# Side-chain changes in a nanobody against a cyanobacterial aspartyl protease

Target, an aspartyl protease from Cyanobacteriota (possibly a single domain of it): MIHGYFGDEGQLFFEVELISADGLNMPVDTLLDTGFTGFMAINKQDLDALNWEFISEQRMRTAQGIKIFDIYLGKVILDNQEYEIPVYAGDQLTEILLGSRWLEFLPLVVNFQAGILTLG

Starting binder, a 125-residue nanobody (VHH): QVQLVESGGGSVQAGGSLRLSCAASGSISSIRYMGWFRQAPGKEREGVAALRVSSGKTYYANSVKGRFTVSLDNAKNTVYLQMNSLKPEDTALYYCAAQKRPRGLWKSASSVDYWGQGTQVTVSA

Computed backbone of the complex, before any changes:
């Protein structure tokens, strides 16, 4: 179970660690976005530091229409467990997104009044 | 707004030590990461060390691991970089950096919300 925090505008943030291809752990904040149905999305600019393997391109429906994303094989530490996941890379992302795919096996608890935000 | 003021730069011979300081002021309660970047002539600014304010967990570039130590004095809102066993390749302009949230990787200059003005470190052979 990990504890998140609320952003000033009510965002749901969770800190995770990314592992680069050469084994360097890199902490990042992620924005939980239930409208993104994958595991993780990242800005292409961050890929140079990660050196993750390119897998493919994928078309994905967004609020702005269909967009093409590059998919990389990434490594993430969440709740002291390592996961190897497909990570979507795009040009216009200002946040690292944590998608709803995680919620298939990690319970999300959100209570603004109590100040509770947990995943897992 | 956050203001960052570095001090402690200078010249030393290889094998020597220096300690850099960065005093933070302003809206610092929003800062989650603090650390140090450096820029050698003709090279891009690169992340050297970072510290998570809430936990004190530290992160280092491979080139400095074991030689440099980043630390935080919460009472003074001051982050330090203790630099030991200095090498000529450590010669650079060193910048204090602060992040409200890591929007990218801690080593990436584009992830930094606030910069200091920089302090020069010169290591002679």
């Amino acid at each position: 179970m990990i504890h998140g925090y609320f952003g000033d505008e009510g965002q749901l943030f969770f800190e995770v660690e990314l592992i680069s291809a050469d084994g360097l752990n890199m902490p990042v904040d992620t924005l939980l976005d239930t409208g993104f149905t994958g595991f993780m999305a990242i800005n292409k600019q961050d890929l140079d530091a990660l050196n993750w393997e390119f897998i493919s391109e994928q078309r994905m429906r967004t609020a702005q229409g269909i967009k093409i994303f590059d998919i990389y094989l990434g490594k993430v530490i969440l709740d002291n467990q390592e996961y190897e996941i497909p990570v979507y890379a795009g040009d216009q992302l200002t946040e690292i997104l944590l998608g709803s795919r995680w919620l298939e096996f990690l319970p999300l608890v959100v209570n603004f009044q109590a100040g509770i935000l947990t995943l897992g | 707004q956050v203001q960052l003021v570095e001090s402690g730069g200078g010249s030393v011979q290889a094998g020597g030590s220096l300690r850099l300081s960065c005093a933070a002021s302003g809206s610092i309660s929003s800062i989650r990461y603090m650390g140090w970047f450096r820029q050698a002539p003709g090279k891009e600014r690169e992340g050297v060390a970072a510290l998570r304010v809430s936990s004190g967990k530290t992160y280092y570039a491979n080139s400095v691991k074991g030689r440099f130590t980043v630390s935080l004095d919460n009472a003074k809102n001051t982050v330090y970089l203790q630099m030991n066993s200095l090498k000529p390749e450590d010669t650079a302009l060193y910048y204090c950096a602060a992040q409200k949230r890591p929007r990218g990787l801690w080593k990436s200059a584009s992830s930094v919300d606030y910069w200091g003005q920089g302090t020069q470190v010169t290591v002679s052979a």

The site lay mainly on the target's strands, where acidic Glu15, Glu17 and Asp29 sat among Tyr5, Phe13 and the stretch from Leu24 to Val28. Helical Asp46, Ala49 and Leu50 and the loop residue Glu95 bordered it. The binder approached with all three complementarity-determining regions (CDRs). Numbering runs sequentially along each chain and follows no antibody scheme.

Nothing was measured experimentally: all structures and binding effects are computational predictions. Each candidate was made from the best design so far, the current lead, and compared with it.

## p.Ser108Gln

Ser108, in the binder's CDR3, had no steady contact with the target. For binding, p.Ser108Gln was predicted to be beneficial, and the candidate became the current lead. Gln108 brushed the target's Asp46. Its longer polar side chain may have reached the helix more easily, although so light a contact is a thin explanation.

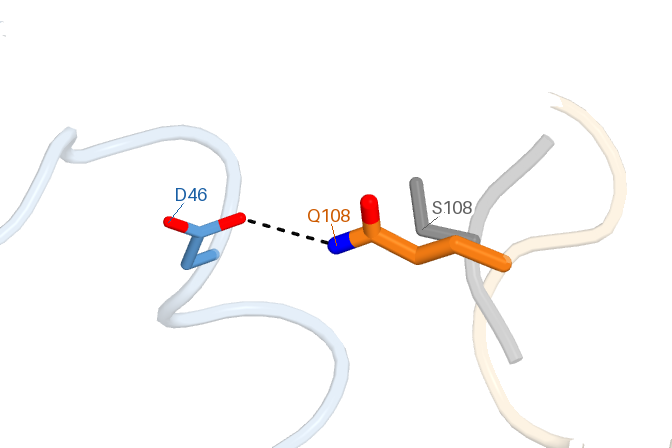
The p.Ser108Gln change near target Asp46, with the old side chain gray, the new one orange and target residues blue. The close-ups each come from a single predicted structure, whose polar contacts are dashed; the text counts only contacts that most of the models share.

## p.Tyr33Leu/p.Tyr59Arg

The binder's Tyr33 (CDR1) hydrogen-bonded to target Glu15 and lay against Pro27. Its Tyr59 (CDR2) hydrogen-bonded to target Glu17 and rested on Asn25 and Pro27. The sequence containing p.Tyr33Leu/p.Tyr59Arg was predicted to bind far more loosely and was dropped. No reliable binding arrangement emerged. Each tyrosine had offered a hydroxyl to a carboxylate and a ring to proline, a combination neither replacement could supply, but their shares of the loss were not separable.

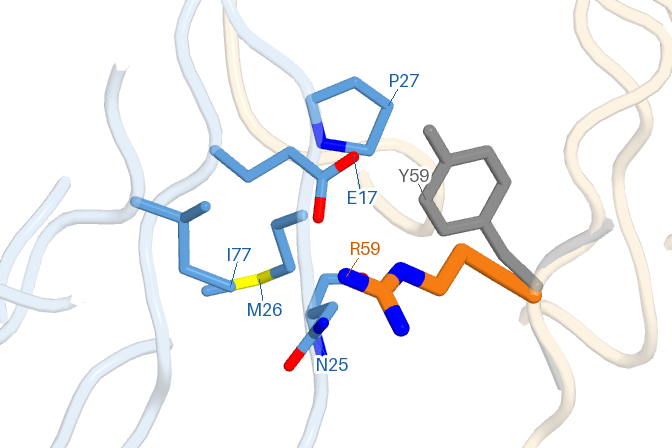
The p.Tyr59Arg change, superimposed on the earlier pose, near target Glu17, Asn25 and Pro27.

## p.Arg101Tyr

Arg101, in CDR3, formed salt bridges with the target's Asp29 and Glu95 and leaned on its Phe13. With p.Arg101Tyr, the binder was expected to hold the target much less firmly, and the lead stood. The variant could not be placed with confidence. Tyrosine might suit a neighboring phenylalanine, but it probably could not replace a positive charge between carboxylates.

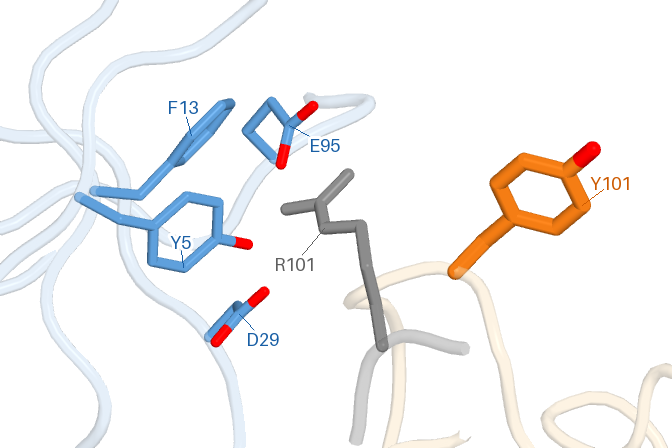
The p.Arg101Tyr change, overlaid on the earlier pose, with target Tyr5, Phe13, Asp29 and Glu95.

## p.Tyr33Gln/p.Arg52Asn

Both binder residues engaged target Glu15, Tyr33 through a hydrogen bond and Arg52 (CDR2) through a salt bridge. When p.Tyr33Gln/p.Arg52Asn was evaluated, the result was a far looser predicted binder than the current lead, and it was discarded. Its position on the target was uncertain. Amides can donate hydrogen bonds, but these lacked the ring, charge and reach that had presumably secured Glu15.

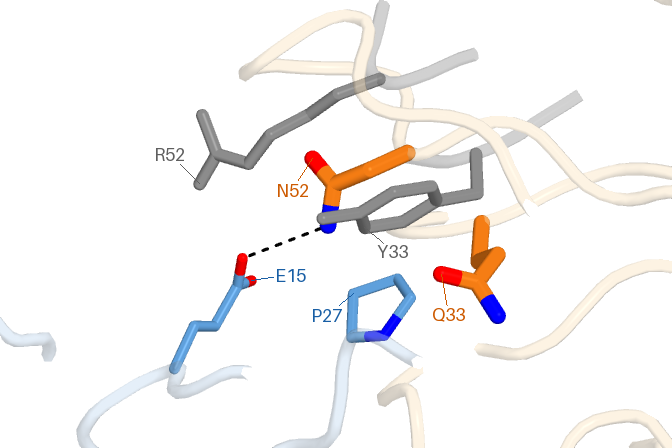
The p.Tyr33Gln/p.Arg52Asn changes beside target Glu15 and Pro27.

## p.Arg52His/p.Trp106Ala

The binder's Arg52 paired with target Glu15, while Trp106 in CDR3 rested against target Met26. In the modelled complex, the p.Arg52His/p.Trp106Ala variant bound much less favorably than the current lead and was not kept. No dependable pose was found. Histidine is shorter than arginine and mostly neutral, and alanine covers little surface, so either change could have contributed.

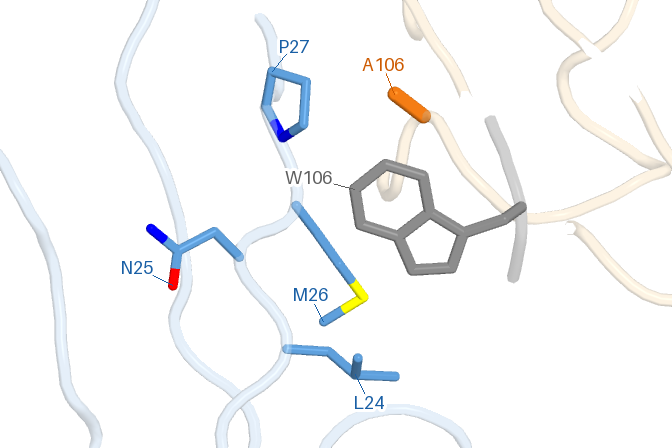
The p.Trp106Ala change, placed on the earlier pose, beside target Leu24 through Pro27.

## p.Arg32Leu/p.Gly104Val

Arg32, in CDR1, hydrogen-bonded to the target's Tyr5 and made salt bridges with its Glu15 and Asp29. Gly104, in CDR3, skimmed target Pro27 and Val28. For binding, p.Arg32Leu/p.Gly104Val was predicted to be strongly detrimental, and the lead was unchanged. The complex was too uncertain to assign contacts. Leucine removed a well-connected charge, and branched valine may have strained or crowded the loop.

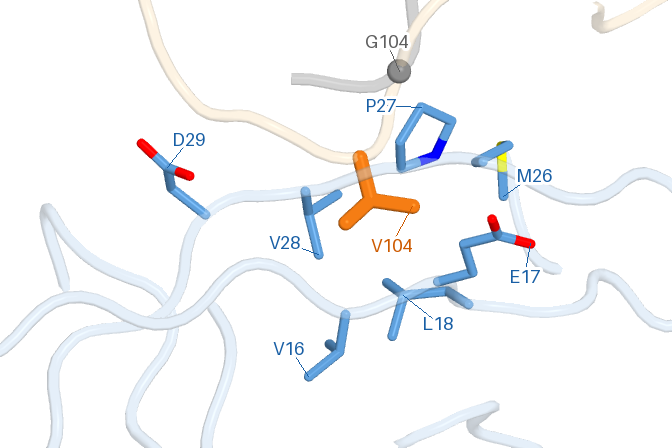
The p.Gly104Val change, superimposed on the earlier pose, near target Met26, Pro27 and Val28.

## p.Trp106Phe

The indole of the binder's Trp106 lay against target Met26. The sequence containing p.Trp106Phe was computed to bind more loosely and was set aside. Phe106 only grazed target Pro27, and binder Arg32 lost its hydrogen bond to target Tyr5. Aromatic character alone seemed insufficient, perhaps because covering the methionine took the larger ring system.

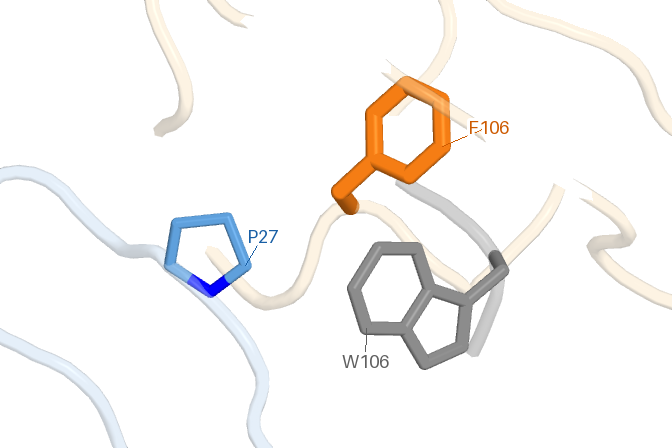
The p.Trp106Phe change near target Pro27, with the old binder overlaid on the new pose.

## p.Tyr59Trp

The binder's Tyr59 spanned target Asn25 and Pro27 and gave a hydrogen bond to Glu17. With p.Tyr59Trp, the binder was predicted to hold the target far less firmly, so the lead remained. No convincing arrangement was obtained. Tryptophan is bulkier and positions its hydrogen-bond donor differently. As arginine had also fared badly here, albeit with another change, the site appeared to favor tyrosine's particular geometry.

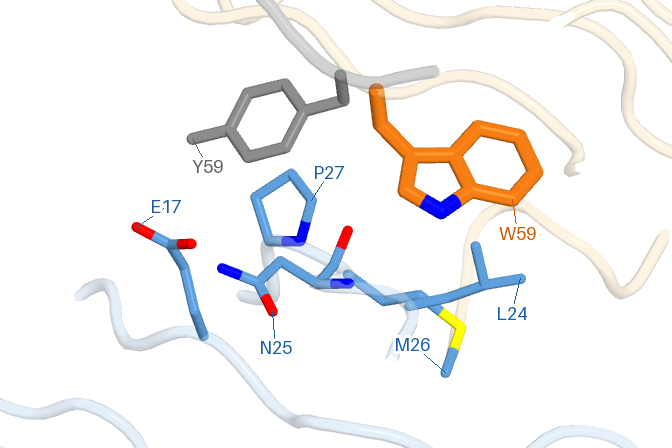
The p.Tyr59Trp change beside target Glu17, Asn25 and Pro27.

## p.Lys57Arg/p.Trp106Ser

Lys57, in CDR2, formed a salt bridge with target Glu17, and binder Trp106 covered target Met26. Evaluation of p.Lys57Arg/p.Trp106Ser gave a looser predicted binder than the current lead, and neither change was retained. Arg57 preserved the salt bridge, whereas Ser106 made only glancing contact with target Asp46. Binder Tyr59 also slipped off target Asn25. The missing indole was the likelier cause, though this pair could not establish that.

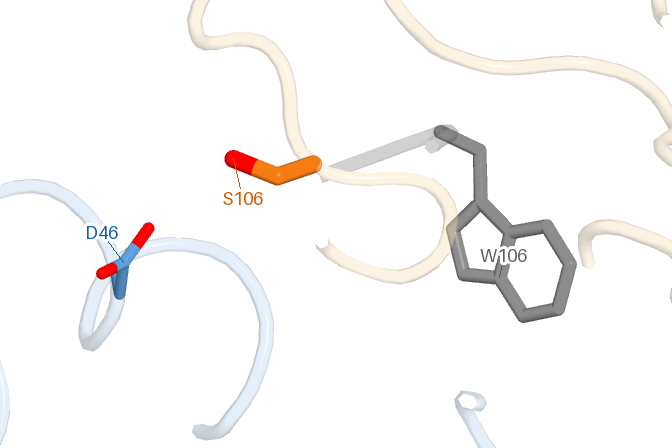
The p.Trp106Ser change near target Asp46, with the old binder superimposed on the new pose.

## p.Lys107Thr/p.Ser111Asn

In CDR3, Lys107 lay against the target's Leu24 and Met26, while Ser111 had no lasting target contact. In the modelled complex, the p.Lys107Thr/p.Ser111Asn variant bound more favorably and became the current lead. Thr107 kept the contact with Met26 but not Leu24, and Asn111 stayed clear of the target. A short, uncharged side chain may have suited this nonpolar patch, but neither change was tested alone.

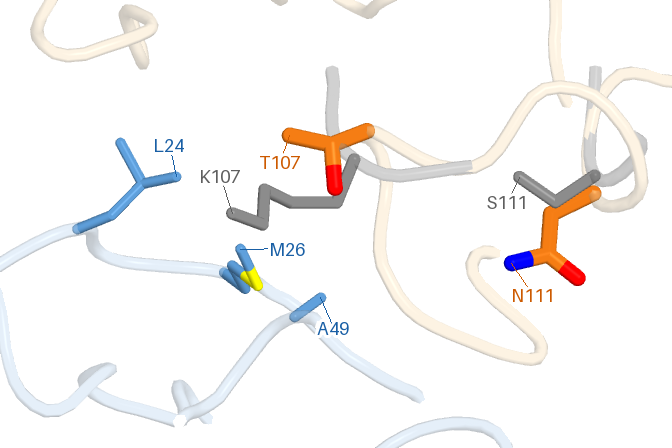
The p.Lys107Thr/p.Ser111Asn changes with target Leu24, Met26 and Ala49.

## p.Arg32Glu/p.Tyr33Lys

These CDR1 neighbors both bonded to target Glu15, with Arg32 also reaching the target's Tyr5 and Asp29, and Tyr33 its Pro27. For binding, p.Arg32Glu/p.Tyr33Lys was predicted to be severely detrimental, and it was abandoned. The binder found no well-defined position. Glutamate would have brought negative charge to an acidic patch, and a lysine next door, at the cost of the tyrosine ring, apparently did not compensate.

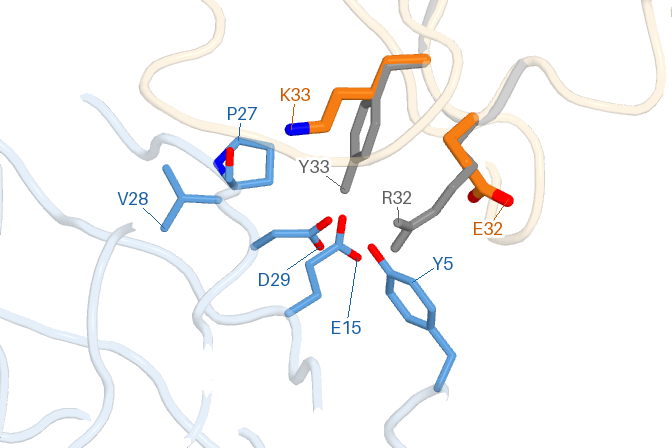
The p.Arg32Glu/p.Tyr33Lys changes, overlaid on the earlier pose, with target Tyr5, Glu15, Pro27 and Asp29.

## p.Val53Thr

Val53, in CDR2, did not touch the target consistently. The sequence containing p.Val53Thr was expected to bind more loosely and was not carried forward. Thr53 made no steady contact either. Binder Arg52 settled against target Glu15, but Arg101 lost its bonds to target Tyr5 and Asp29, and framework Asn62 lost its hydrogen bond to the backbone of target Asp22. Exchanging a methyl for a hydroxyl may have disturbed the packing that supported the loops.

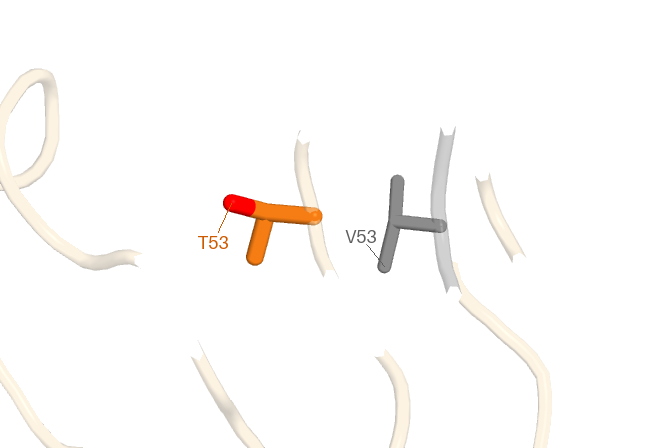
The p.Val53Thr change, with no target residue near enough to draw.

## p.Gly104Gln

The binder's Gly104 lightly touched target Pro27 and Val28. With p.Gly104Gln, the binder held the target less firmly in the prediction, and the lead stayed. Gln104 kept those faint contacts and brushed target Asp46, while binder Asn62 lost its bond to the target's Asp22 backbone. Together with the earlier valine variant, this suggested that the loop benefited from glycine's small size or backbone freedom.

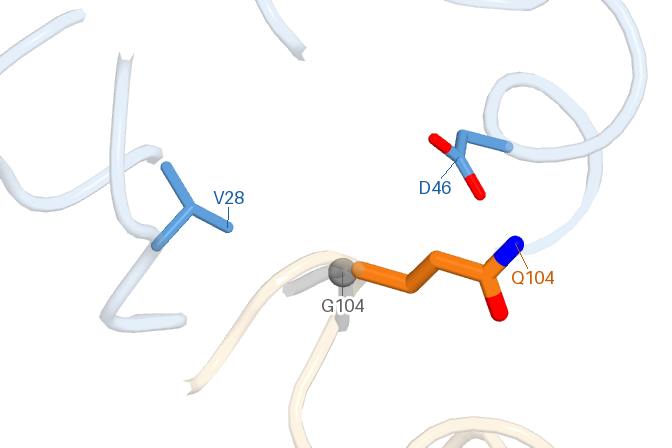
The p.Gly104Gln change near target Val28 and Asp46.

## p.Pro102Ile

Pro102, in CDR3, nestled against target Glu15, Pro27, Val28 and Asp29, and shared a main-chain hydrogen bond with Asp29. On evaluation, p.Pro102Ile yielded a looser predicted binder than the current lead and was rejected. Ile102 kept the main-chain bond, added another from its backbone to Asp29, and still touched Pro27 and Val28. However, it lost Glu15, and binder Arg32 lost its bonds to target Tyr5, Glu15 and Asp29. Proline's compact, rigid ring may have helped keep that network aligned.

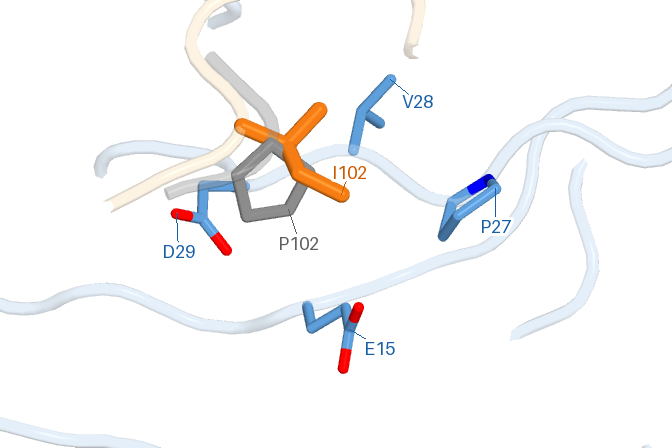
The p.Pro102Ile change with target Glu15, Pro27, Val28 and Asp29.

## p.Thr58Ala/p.Lys100Leu

Neither Thr58 in CDR2 nor Lys100 in CDR3 had a persistent target contact. In the computed complex, the p.Thr58Ala/p.Lys100Leu variant bound more favorably and took over as the current lead. Both new residues remained out of contact, and binder Leu105 no longer rested on target Ala49. The contacts did not explain the gain, which could not be assigned to either change.

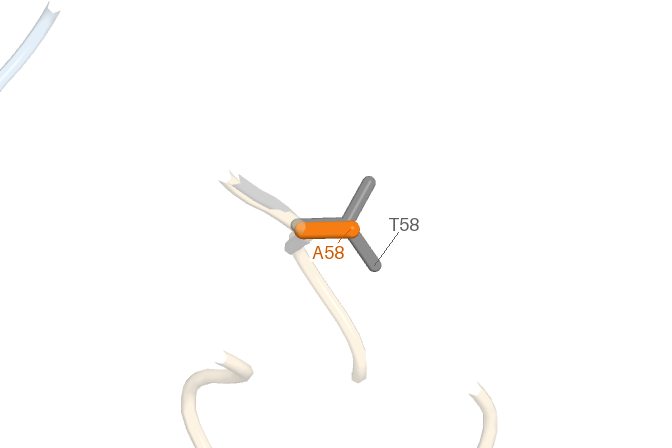
The p.Thr58Ala change, with no target residue close enough to show.

## p.Tyr33Leu/p.Lys57Asp

The binder's Tyr33 engaged target Glu15 and Pro27, and its Lys57 paired with target Glu17. For binding, p.Tyr33Leu/p.Lys57Asp was predicted to be detrimental, and the lead was kept. Leu33 merely grazed Pro27, Asp57 put a like charge beside Glu17, and binder Arg101 lost its hydrogen bond to target Tyr5. Lost bonding and repulsion probably both mattered. That a pose survived with Leu33 hinted that Arg59 had contributed to the larger loss seen with p.Tyr33Leu/p.Tyr59Arg, although the leads differed.

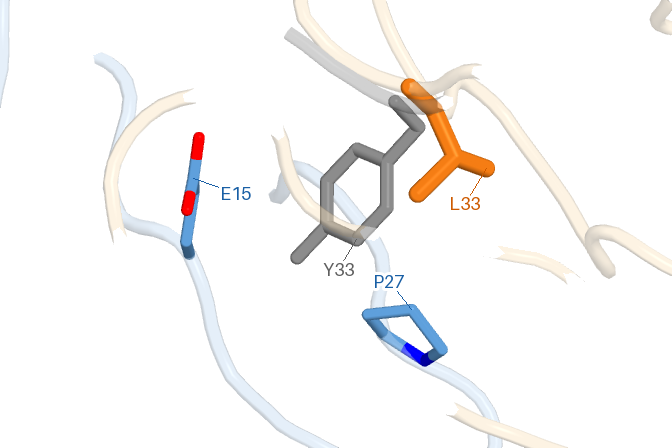
The p.Tyr33Leu change beside target Glu15 and Pro27.

## p.Gln99Tyr

Gln99, near the start of CDR3, made no steady contact with the target. The sequence containing p.Gln99Tyr was predicted to bind more tightly and became the current lead. Tyr99 also stayed off the target, and binder Trp106 gave up a contact with target Pro27. The ring may have braced the loop from within, but the interface contacts offered no explanation.

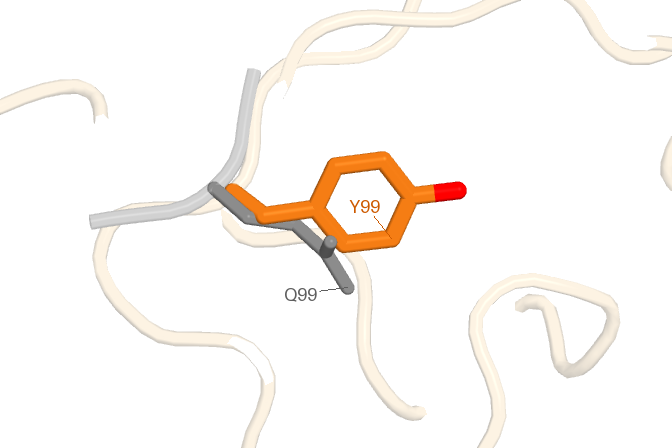
The p.Gln99Tyr change, with no target residue within drawing range.

## p.Ile28Thr

Ile28, in CDR1, had no sustained target contact. With p.Ile28Thr, the binder was predicted to hold the target about as firmly, and the lead was not replaced. Thr28 was likewise uninvolved, suggesting that this position tolerated a more polar side chain.

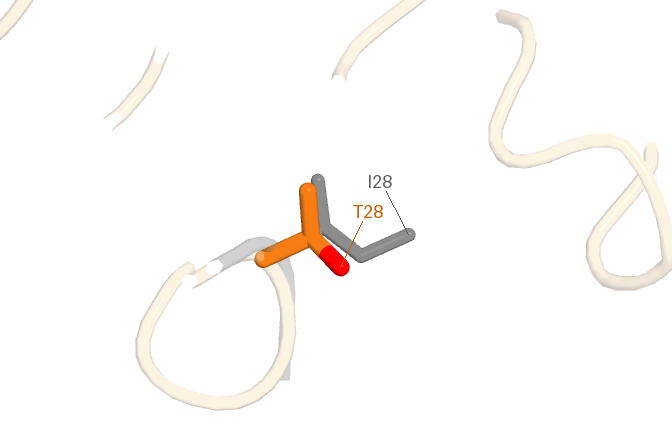
The p.Ile28Thr change, with no target residue nearby to draw.

## The resulting design

The best design overall carried p.Thr58Ala/p.Gln99Tyr/p.Lys100Leu/p.Lys107Thr/p.Ser108Gln/p.Ser111Asn. It was predicted to bind far better than the starting nanobody, through a confidently modelled interface.

Final sequence: QVQLVESGGGSVQAGGSLRLSCAASGSISSIRYMGWFRQAPGKEREGVAALRVSSGKAYYANSVKGRFTVSLDNAKNTVYLQMNSLKPEDTALYYCAAYLRPRGLWTQASNVDYWGQGTQVTVSA

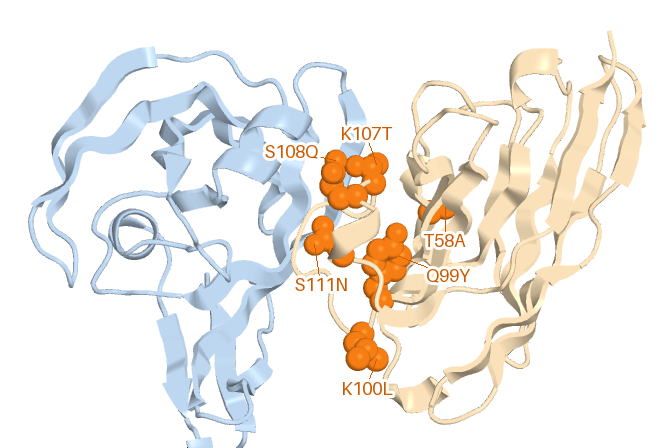
The whole final complex, with the target pale blue, the binder pale orange and side chains differing from the start as orange spheres.

## What this target wants from a binder

The predictions favored positive charge facing the target's carboxylates. Binder Arg32 served Glu15 and Asp29, Arg52 served Glu15, and Lys57 served Glu17, a bridge that arginine also made. Binder Arg101 paired with Asp29 and Glu95, and Arg103, never varied, also reached Glu95. Tyrosines at binder positions 33 and 59 combined hydrogen bonds to the target's glutamates with ring contact on its Pro27. Of these residues, only Arg101 and Tyr59 were changed alone, so evidence for the rest was less direct.

In CDR3, the predictions favored rigid Pro102 against the target strand, glycine at 104 and a large indole at 106 over target Met26. Binder Leu105, also untested, added nonpolar contact with target Met26 and Leu50.

They disfavored acidic or neutral replacements for those basic residues, substitutes for either tyrosine, smaller side chains at 106, added bulk at 104 and threonine at 53. The predicted gains came from leaving this core intact and changing peripheral or non-contacting positions, mostly in CDR3, although the contacts seldom showed why those changes helped.